# A helical minibinder against a MerR family transcriptional regulator

The binder covers a mostly helical surface of a MerR family transcriptional regulator, where exposed aromatic and aliphatic side chains lie among arginines, acids and small polar residues. All structures here are modeled, so every effect on binding is a prediction rather than a measurement.

Target sequence: MQIAEAAAESGLSIDTIRFYERSGMLPPLARDARGWRQFSGDALDWLRVLGNLRKTGMPLEDVRRFAASANGPLAETQAAMAERLAILRAHAARLEAKRAEIETCSAYLDHKIAIYSGMGVPQ

Starting binder: SNESIQDVKGALPIAYNIIFEAKAAGDDDDDEVQDDIKVIVGFLRESGVSEELVSKFLALVAAHQ

Folding the sequences together gives this model.
């Protein structure tokens, strides 16, 4: 499929796909006889992985490191897989810390709301 | 925001590497380098990076050349 269809199927903009390509975050793409980019099913699945990682709020630098590890010549080694797992776990820990902060903030607001509701303030 | 600053920080090495590779290859095609920089700027804008931070990104890239 060509880049416009890959964008529609991945939910990414054409500019984002071009950025990933120019940034070395995609494996080499085949070109057709007219020189247009060809996206295989595997390439589309990879675009979805990158998009989903960014949706989690993963920093661009970490997504790029993940991609370099996954697309590099050592990708299938245990060391490279462990590196990718470590990147994922570090971000999961960041998300957990944010979740805990939100929970604390919500508890404080619930406390303040209860105080004002108990004083008969109209809602 | 901190997320926007992190995206700019992540994009700078990409831009610097594009410039470095063009110089190392002896390629004087400034149009191709500038197109690559425009692609990066497009990505930053889509990621919610303010025009103020985009301008700073571009200034840092220009100073690197």
């Amino acid at each position: 499929m060509q880049i416009a269809e890959a964008a529609a199927e991945s939910g990414l903009s054409i500019d984002t796909i071009r950025f990933y390509e120019r940034s070395g975050m995609l494996p080499p793409l085949a070109r057709d006889a007219r020189g247009w980019r060809q996206f295989s099913g595997d390439a589309l699945d990879w675009l979805r992985v990158l998009g989903n990682l960014r949706k989690t709020g993963m920093p661009l630098e970490d997504v790029r490191r993940f991609a370099a590890s996954a697309n590099g010549p050592l990708a299938e080694t245990q060391a490279a897989m462990a590196e990718r797992l470590a990147i994922l776990r570090a971000h999961a820990a960041r998300l957990e810390a944010k979740r805990a902060e939100i929970e604390t903030c919500s508890a404080y607001l619930d406390h303040k709301i209860a105080i004002y509701s108990g004083m008969g303030v109209p809602q | 925001s901190n997320e926007s600053i992190q995206d700019v920080k992540g994009a700078l090495p990409i831009a610097y590497n594009i410039i470095f590779e063009a110089k190392a290859a002896g390629d004087d095609d400034d149009d191709e380098v500038q197109d690559d920089i425009k692609v990066i700027v497009g990505f930053l804008r889509e990621s919610g990076v303010s025009e103020e931070l985009v301008s700073k990104f571009l200034a840092l890239v220009a100073a690197h050349q």

At the start, binder I14 on helix 1 and V39, I40 and F43 on helix 2 gather around target F19. Binder E3, D7 and D36 form salt bridges with target K98, R54 and R22, respectively. Each mutant is made from, and compared with, the best design so far, called the baseline. Edits always refer to binder residues.

## 1. A11G+F43M

A11G+F43M ranks far worse than the baseline. Binder A11 only grazes target L60, while F43 lies against target T16, F19 and L60. The mutant cannot be placed reliably. Glycine may loosen helix 1, and methionine gives up an aromatic ring, but this pairing cannot separate the two effects.

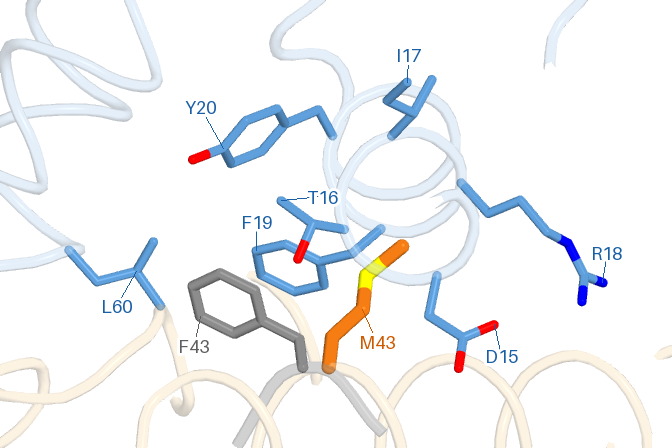
F43M overlaid on the baseline pose near target T16, F19 and L60, with the old side chain gray, the new one orange and target residues blue. In every panel, a dashed line is a polar contact in that particular model; the text goes by what most predictions agree on, which may be fewer bonds.

## 2. Q6M+I14E

Q6M+I14E is predicted to weaken binding greatly. Binder Q6 is peripheral, just reaching target P59, whereas I14 nestles against target F19, S23 and R64. No dependable pose emerges. A charge beside the aromatic ring is the likelier problem, though Q6M may contribute.

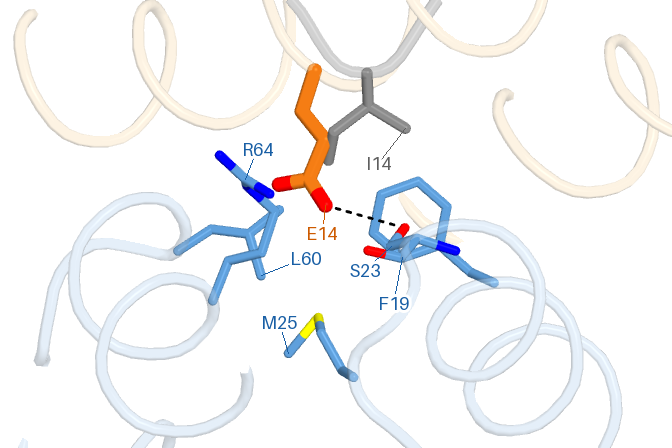
I14E with target F19, S23, L60 and R64.

## 3. I40D

I40D scores far below the baseline. Binder I40 rests on target F19, and with aspartate there the binding arrangement becomes uncertain. A carboxylate probably suits this spot poorly because it must shed water without gaining a charged partner.

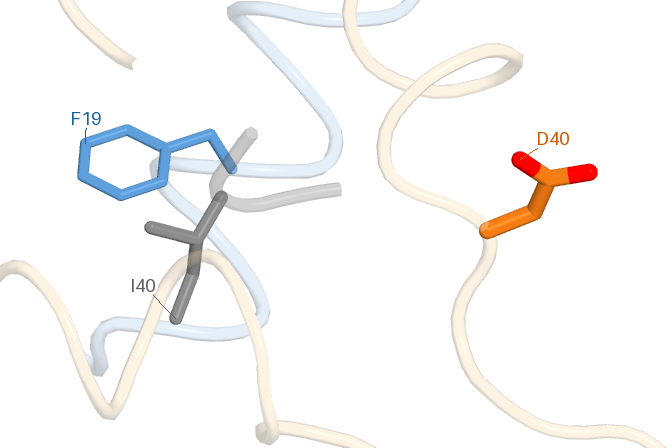
I40D overlaid on the baseline pose beside target F19.

## 4. D36E+E46L

D36E+E46L is predicted to be strongly deleterious. On helix 2, D36 pairs with target R22, and E46 hydrogen-bonds to target S13 and T16 despite the nearby negative charge of target D15. The mutant has no trustworthy pose. Glutamate may overreach the salt bridge, and leucine cannot make those hydrogen bonds; either could explain the loss.

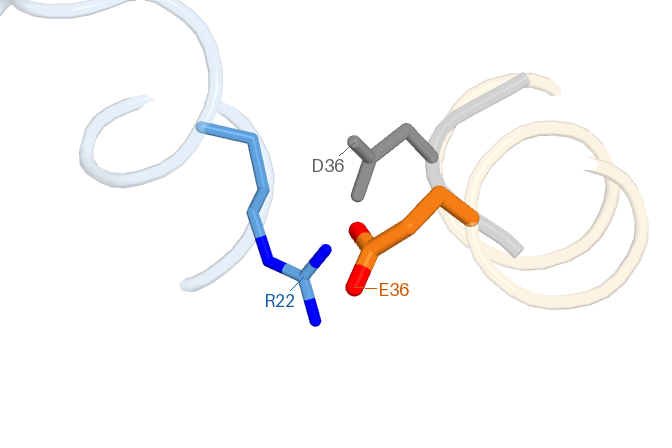
D36E on the baseline pose, next to target R22.

## 5. I40A+E46D

I40A+E46D ranks worse than the baseline. Both edits shorten helix 2 side chains, and the resulting contacts are uncertain. Alanine would cover less of target F19, while aspartate keeps the charge but may fall short of target S13 and T16.

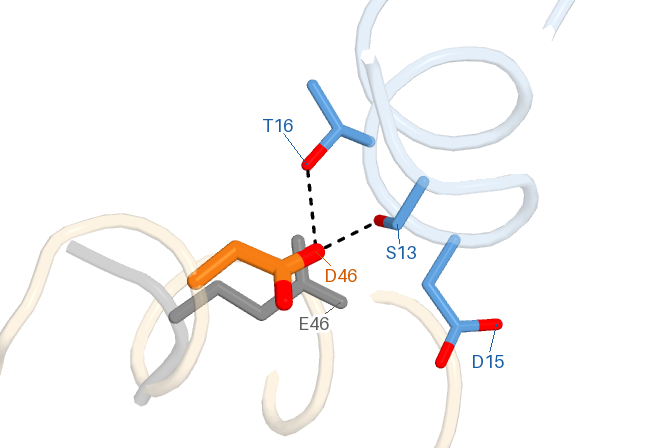
E46D with target S13, D15 and T16.

## 6. I40V+E46L

I40V+E46L scores far below the baseline, again without a reliable placement. Valine trims the side chain facing target F19, and leucine removes the polar group facing target S13 and T16. Both mutants containing E46L fare very poorly, which casts suspicion on that edit without isolating it.

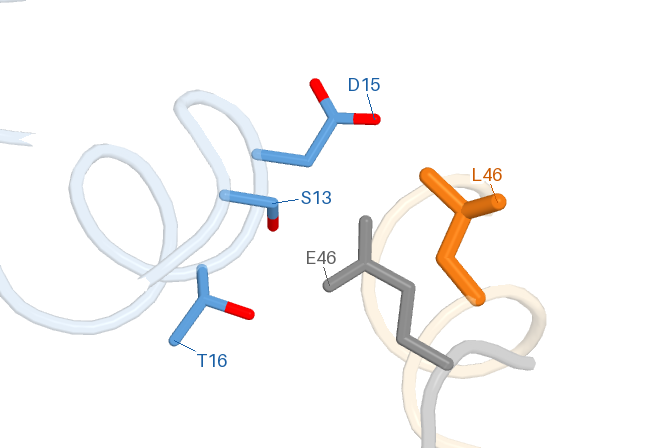
E46L overlaid on the baseline pose near target S13, D15 and T16.

## 7. F43M

F43M alone is predicted to strengthen binding greatly and becomes the baseline. Methionine keeps the contacts with target F19 and L60, leaves T16, and reaches Y20 and R54, with a backbone hydrogen bond to R54. The pose shifts: binder I14 gains target L60, and I18 meets target F19. In exchange, binder D7, I14 and V39 lose target R54, S23 and R18, respectively, and binder D35 approaches the like charge of target D15.

The flexible side chain may let the helices settle more favorably. The result also implicates A11G, alone or in combination, in the first mutant's decline.

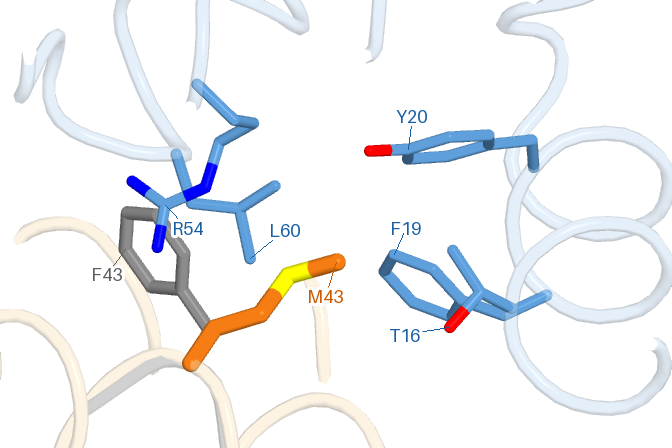
F43M with the old binder laid onto the new pose, among target T16, F19, Y20, R54 and L60.

## 8. S47D

S47D ranks worse than the new baseline. Serine on helix 2 only brushes target R54; aspartate forms a salt bridge with it, touches target P59 and hydrogen-bonds to the backbone of target L60. Binder P13 and I14 also meet target E61. These added contacts do not explain the decline.

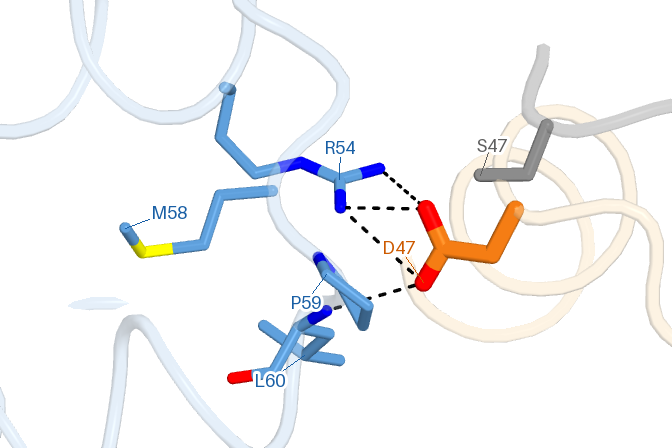
S47D with target R54, M58, P59 and L60.

## 9. G10H

G10H is predicted to weaken binding sharply. Binder G10, on helix 1, sits at the edge of contact with target E61. The histidine mutant yields no convincing complex, perhaps because a bulky ring is hard to accommodate so close to the target.

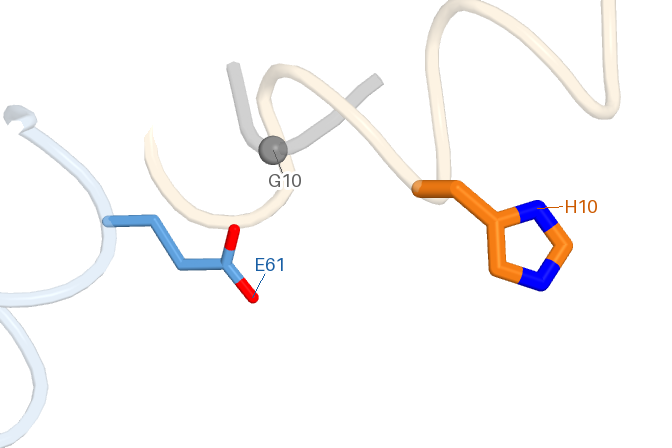
G10H on the baseline pose beside target E61.

## 10. I14E

I14E by itself ranks far worse. Binder I14 now spans target F19, L60 and R64, and the mutant's position on the target is unresolved. Although glutamate could in principle pair with that arginine, the result suggests that nonpolar cover for the phenylalanine and leucine matters more.

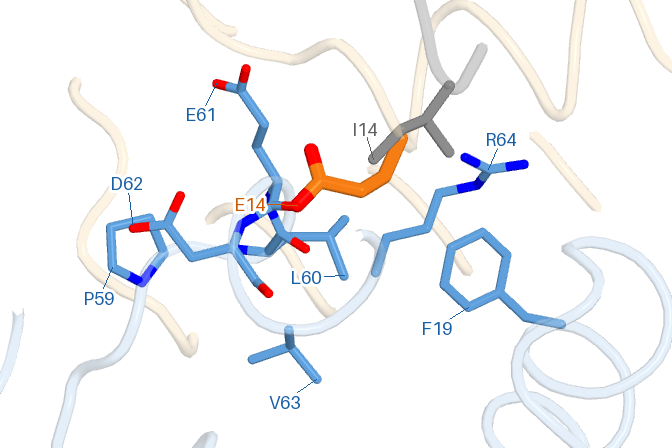
I14E overlaid on the baseline pose among target F19, L60, E61 and R64.

## 11. D36Y

The prediction for D36Y is strongly deleterious. Binder D36 touches target F19 and forms a salt bridge with target R22. Tyrosine removes the charge and adds considerable bulk; without a credible model of the complex, either remains a possible cause.

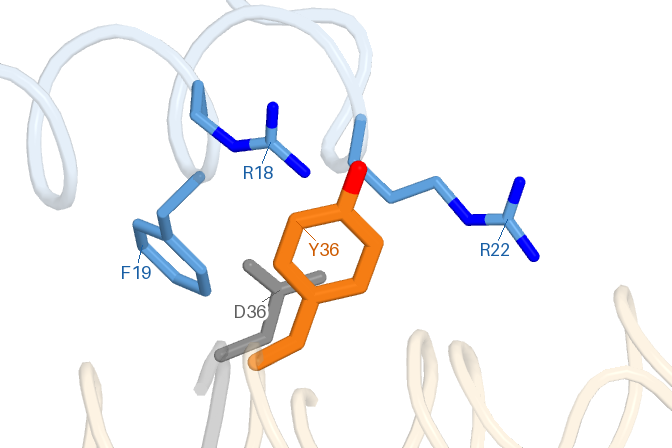
D36Y with target R18, F19 and R22.

## 12. I18V

I18V scores about level with the baseline and is not kept. Isoleucine on helix 1 leans on target F19, whereas valine only skims target F19 and S23. This particular isoleucine contact therefore seems to contribute little.

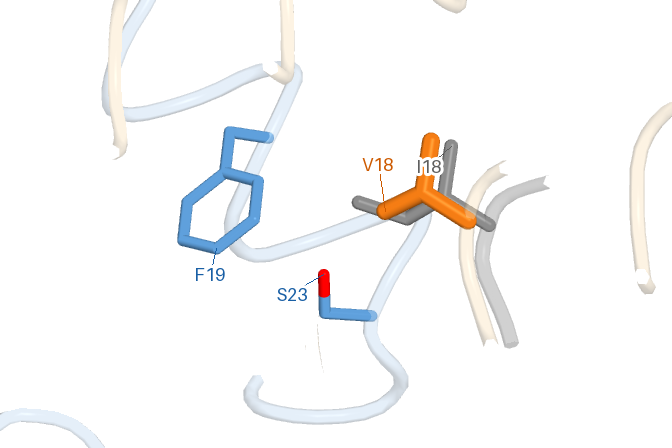
I18V beside target F19 and S23.

## 13. D7L+F20D

D7L+F20D is predicted to be beneficial, and both edits carry forward. Binder D7, without its salt bridge since the pose shifted, scarcely reaches target P59; leucine settles against that loop proline. Binder position 20 has no persistent target contact before or after. The new nonpolar contact is a plausible explanation, but neither edit is tested alone.

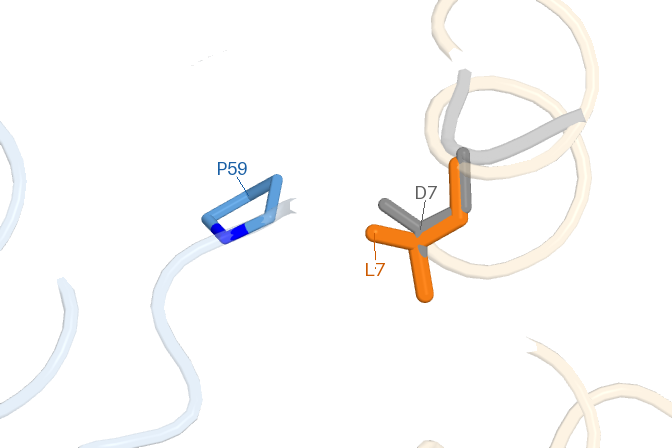
D7L next to target P59.

## 14. I18L

I18L scores above the baseline and is retained. Where isoleucine contacts only target F19, leucine reaches target F19, R22 and S23. Moving the branch farther from the backbone apparently spreads the same volume over more of the target helix, a reach that the shorter valine also lacks.

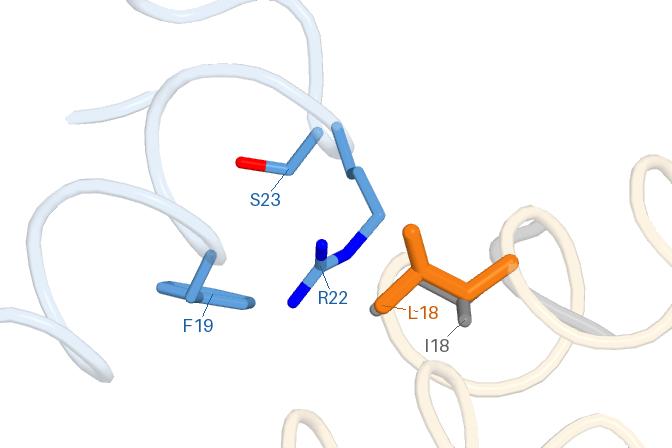
I18L with target F19, R22 and S23.

## 15. E32D+S47D

E32D+S47D ranks better, making this mutant the baseline. Binder D32 keeps the packing and salt bridge that glutamate makes with target R22. Farther along helix 2, D47 turns a glancing contact with target R54 into a salt bridge, and binder E46 gains one to the same arginine.

S47D alone ranks worse in mutant 8, so the gain may come from E32D, from the combination, or from the changed background.

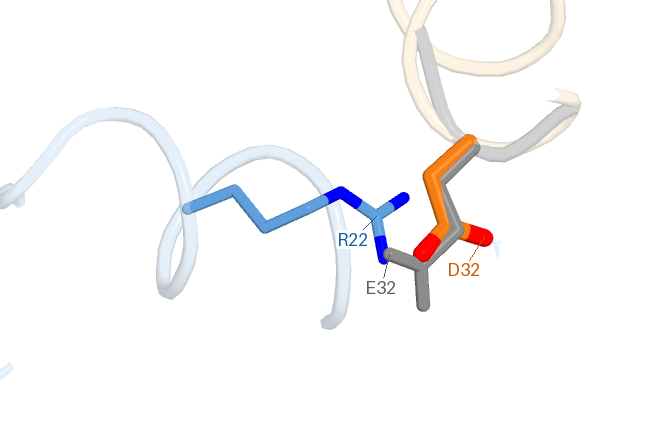
E32D beside target R22.

## 16. G10N

G10N is predicted to be roughly neutral, so glycine stays. Asparagine makes fuller contact with target E61, which binder I14 also picks up, while binder L18 loses target S23. These changes may offset each other. Position 10 evidently accepts a modest polar side chain more readily than histidine's ring.

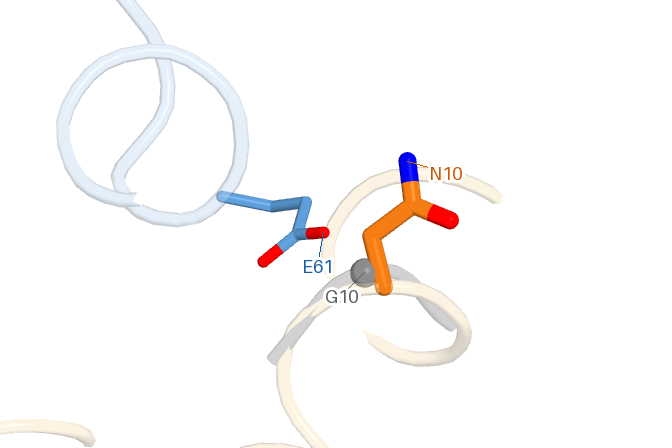
G10N next to target E61.

## 17. M43F

M43F ranks about the same, and methionine remains. The restored phenylalanine makes the same contacts with target F19, Y20, R54 and L60, including the backbone hydrogen bond to R54. Methionine's large earlier advantage thus depends on context; the intervening edits may now hold the shifted pose with either residue.

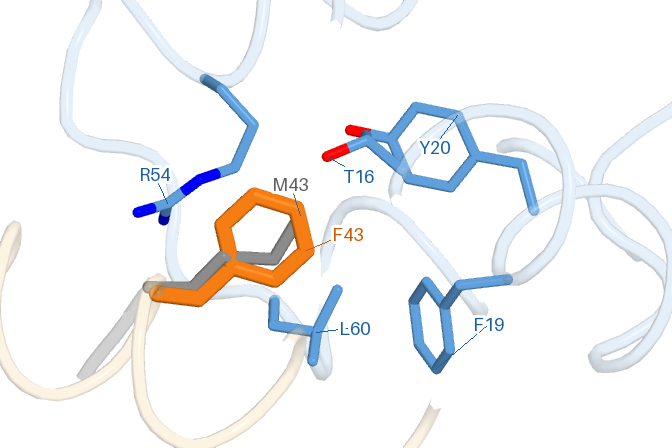
M43F among target T16, F19, Y20, R54 and L60.

## 18. V39Y

V39Y scores far below the baseline. Valine on helix 2 fits against target D15, T16 and F19. Tyrosine keeps the latter two and hydrogen-bonds to T16, and binder D35 is no longer close to target D15. However, binder I14 and L18 both lose target F19. The large ring probably displaces helix 1 from that residue, at a cost the polar gains cannot repay.

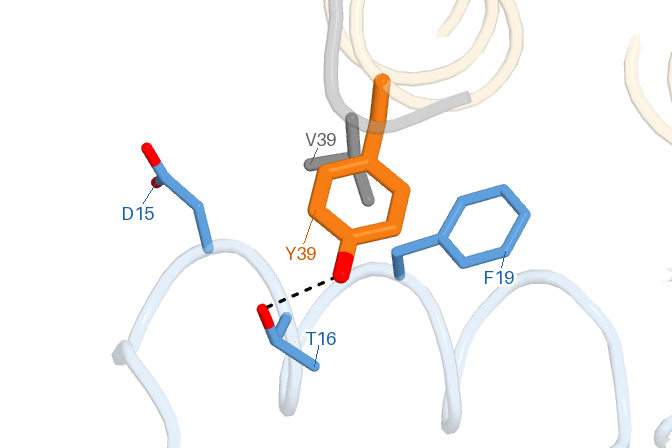
V39Y with target D15, T16 and F19.

## 19. E21A+M43L

E21A+M43L is predicted to leave binding about unchanged and is not adopted. Alanine drops binder E21's marginal contact with target R22. Leucine retains target R54 and L60 and the backbone hydrogen bond, but loses target F19 and Y20. Those aromatic contacts appear dispensable at position 43 here, unless E21A compensates.

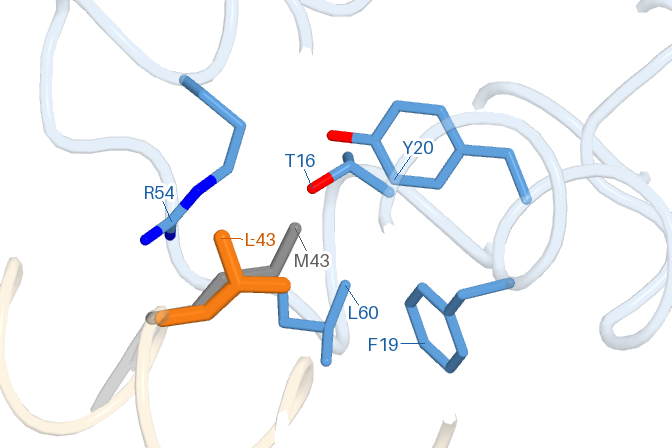
M43L among target T16, F19, Y20, R54 and L60.

## The best design and what the target favors

Mutant 15 is the best design overall. It carries D7L+I18L+F20D+E32D+F43M+S47D, ranks far better than the start, and has a confidently predicted interface.

Final binder: SNESIQLVKGALPIAYNLIDEAKAAGDDDDDDVQDDIKVIVGMLREDGVSEELVSKFLALVAAHQ

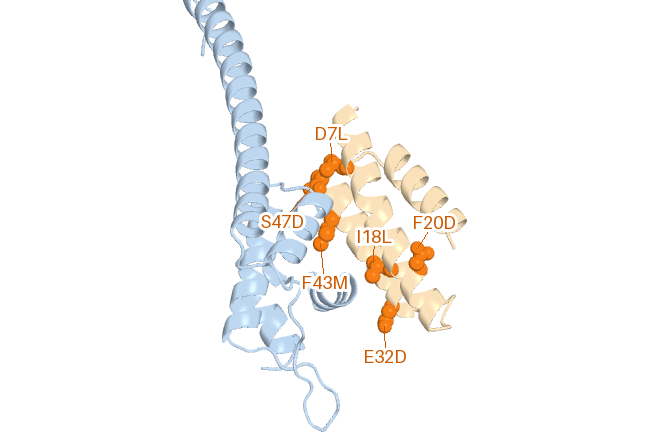
The final complex, with the target pale blue, the binder pale orange and side chains that differ from the start as orange spheres.

The predictions favor a nonpolar core over target F19 and L60, supplied by two binder helices: isoleucine at 14 and 40, leucine at 18 and a compact valine at 39. Position 43 suits a sizable hydrophobic side chain against target R54 and L60. Methionine leads early, while phenylalanine, and leucine alongside E21A, rank similarly in the final background. Binder L7 extends the nonpolar surface to target P59.

Around that core, the favored design sets acids opposite the target's basic residues: binder D32 and D36 at target R22, E46 and D47 at target R54, and E3 at target K98. An added salt bridge does not ensure a predicted gain, as S47D alone shows.

The predictions argue against acids at binder positions 14 and 40, histidine at 10, and tyrosine at 36 or 39. Glycine at 11 and leucine at 46 are also suspect, although the evidence for both comes from paired edits.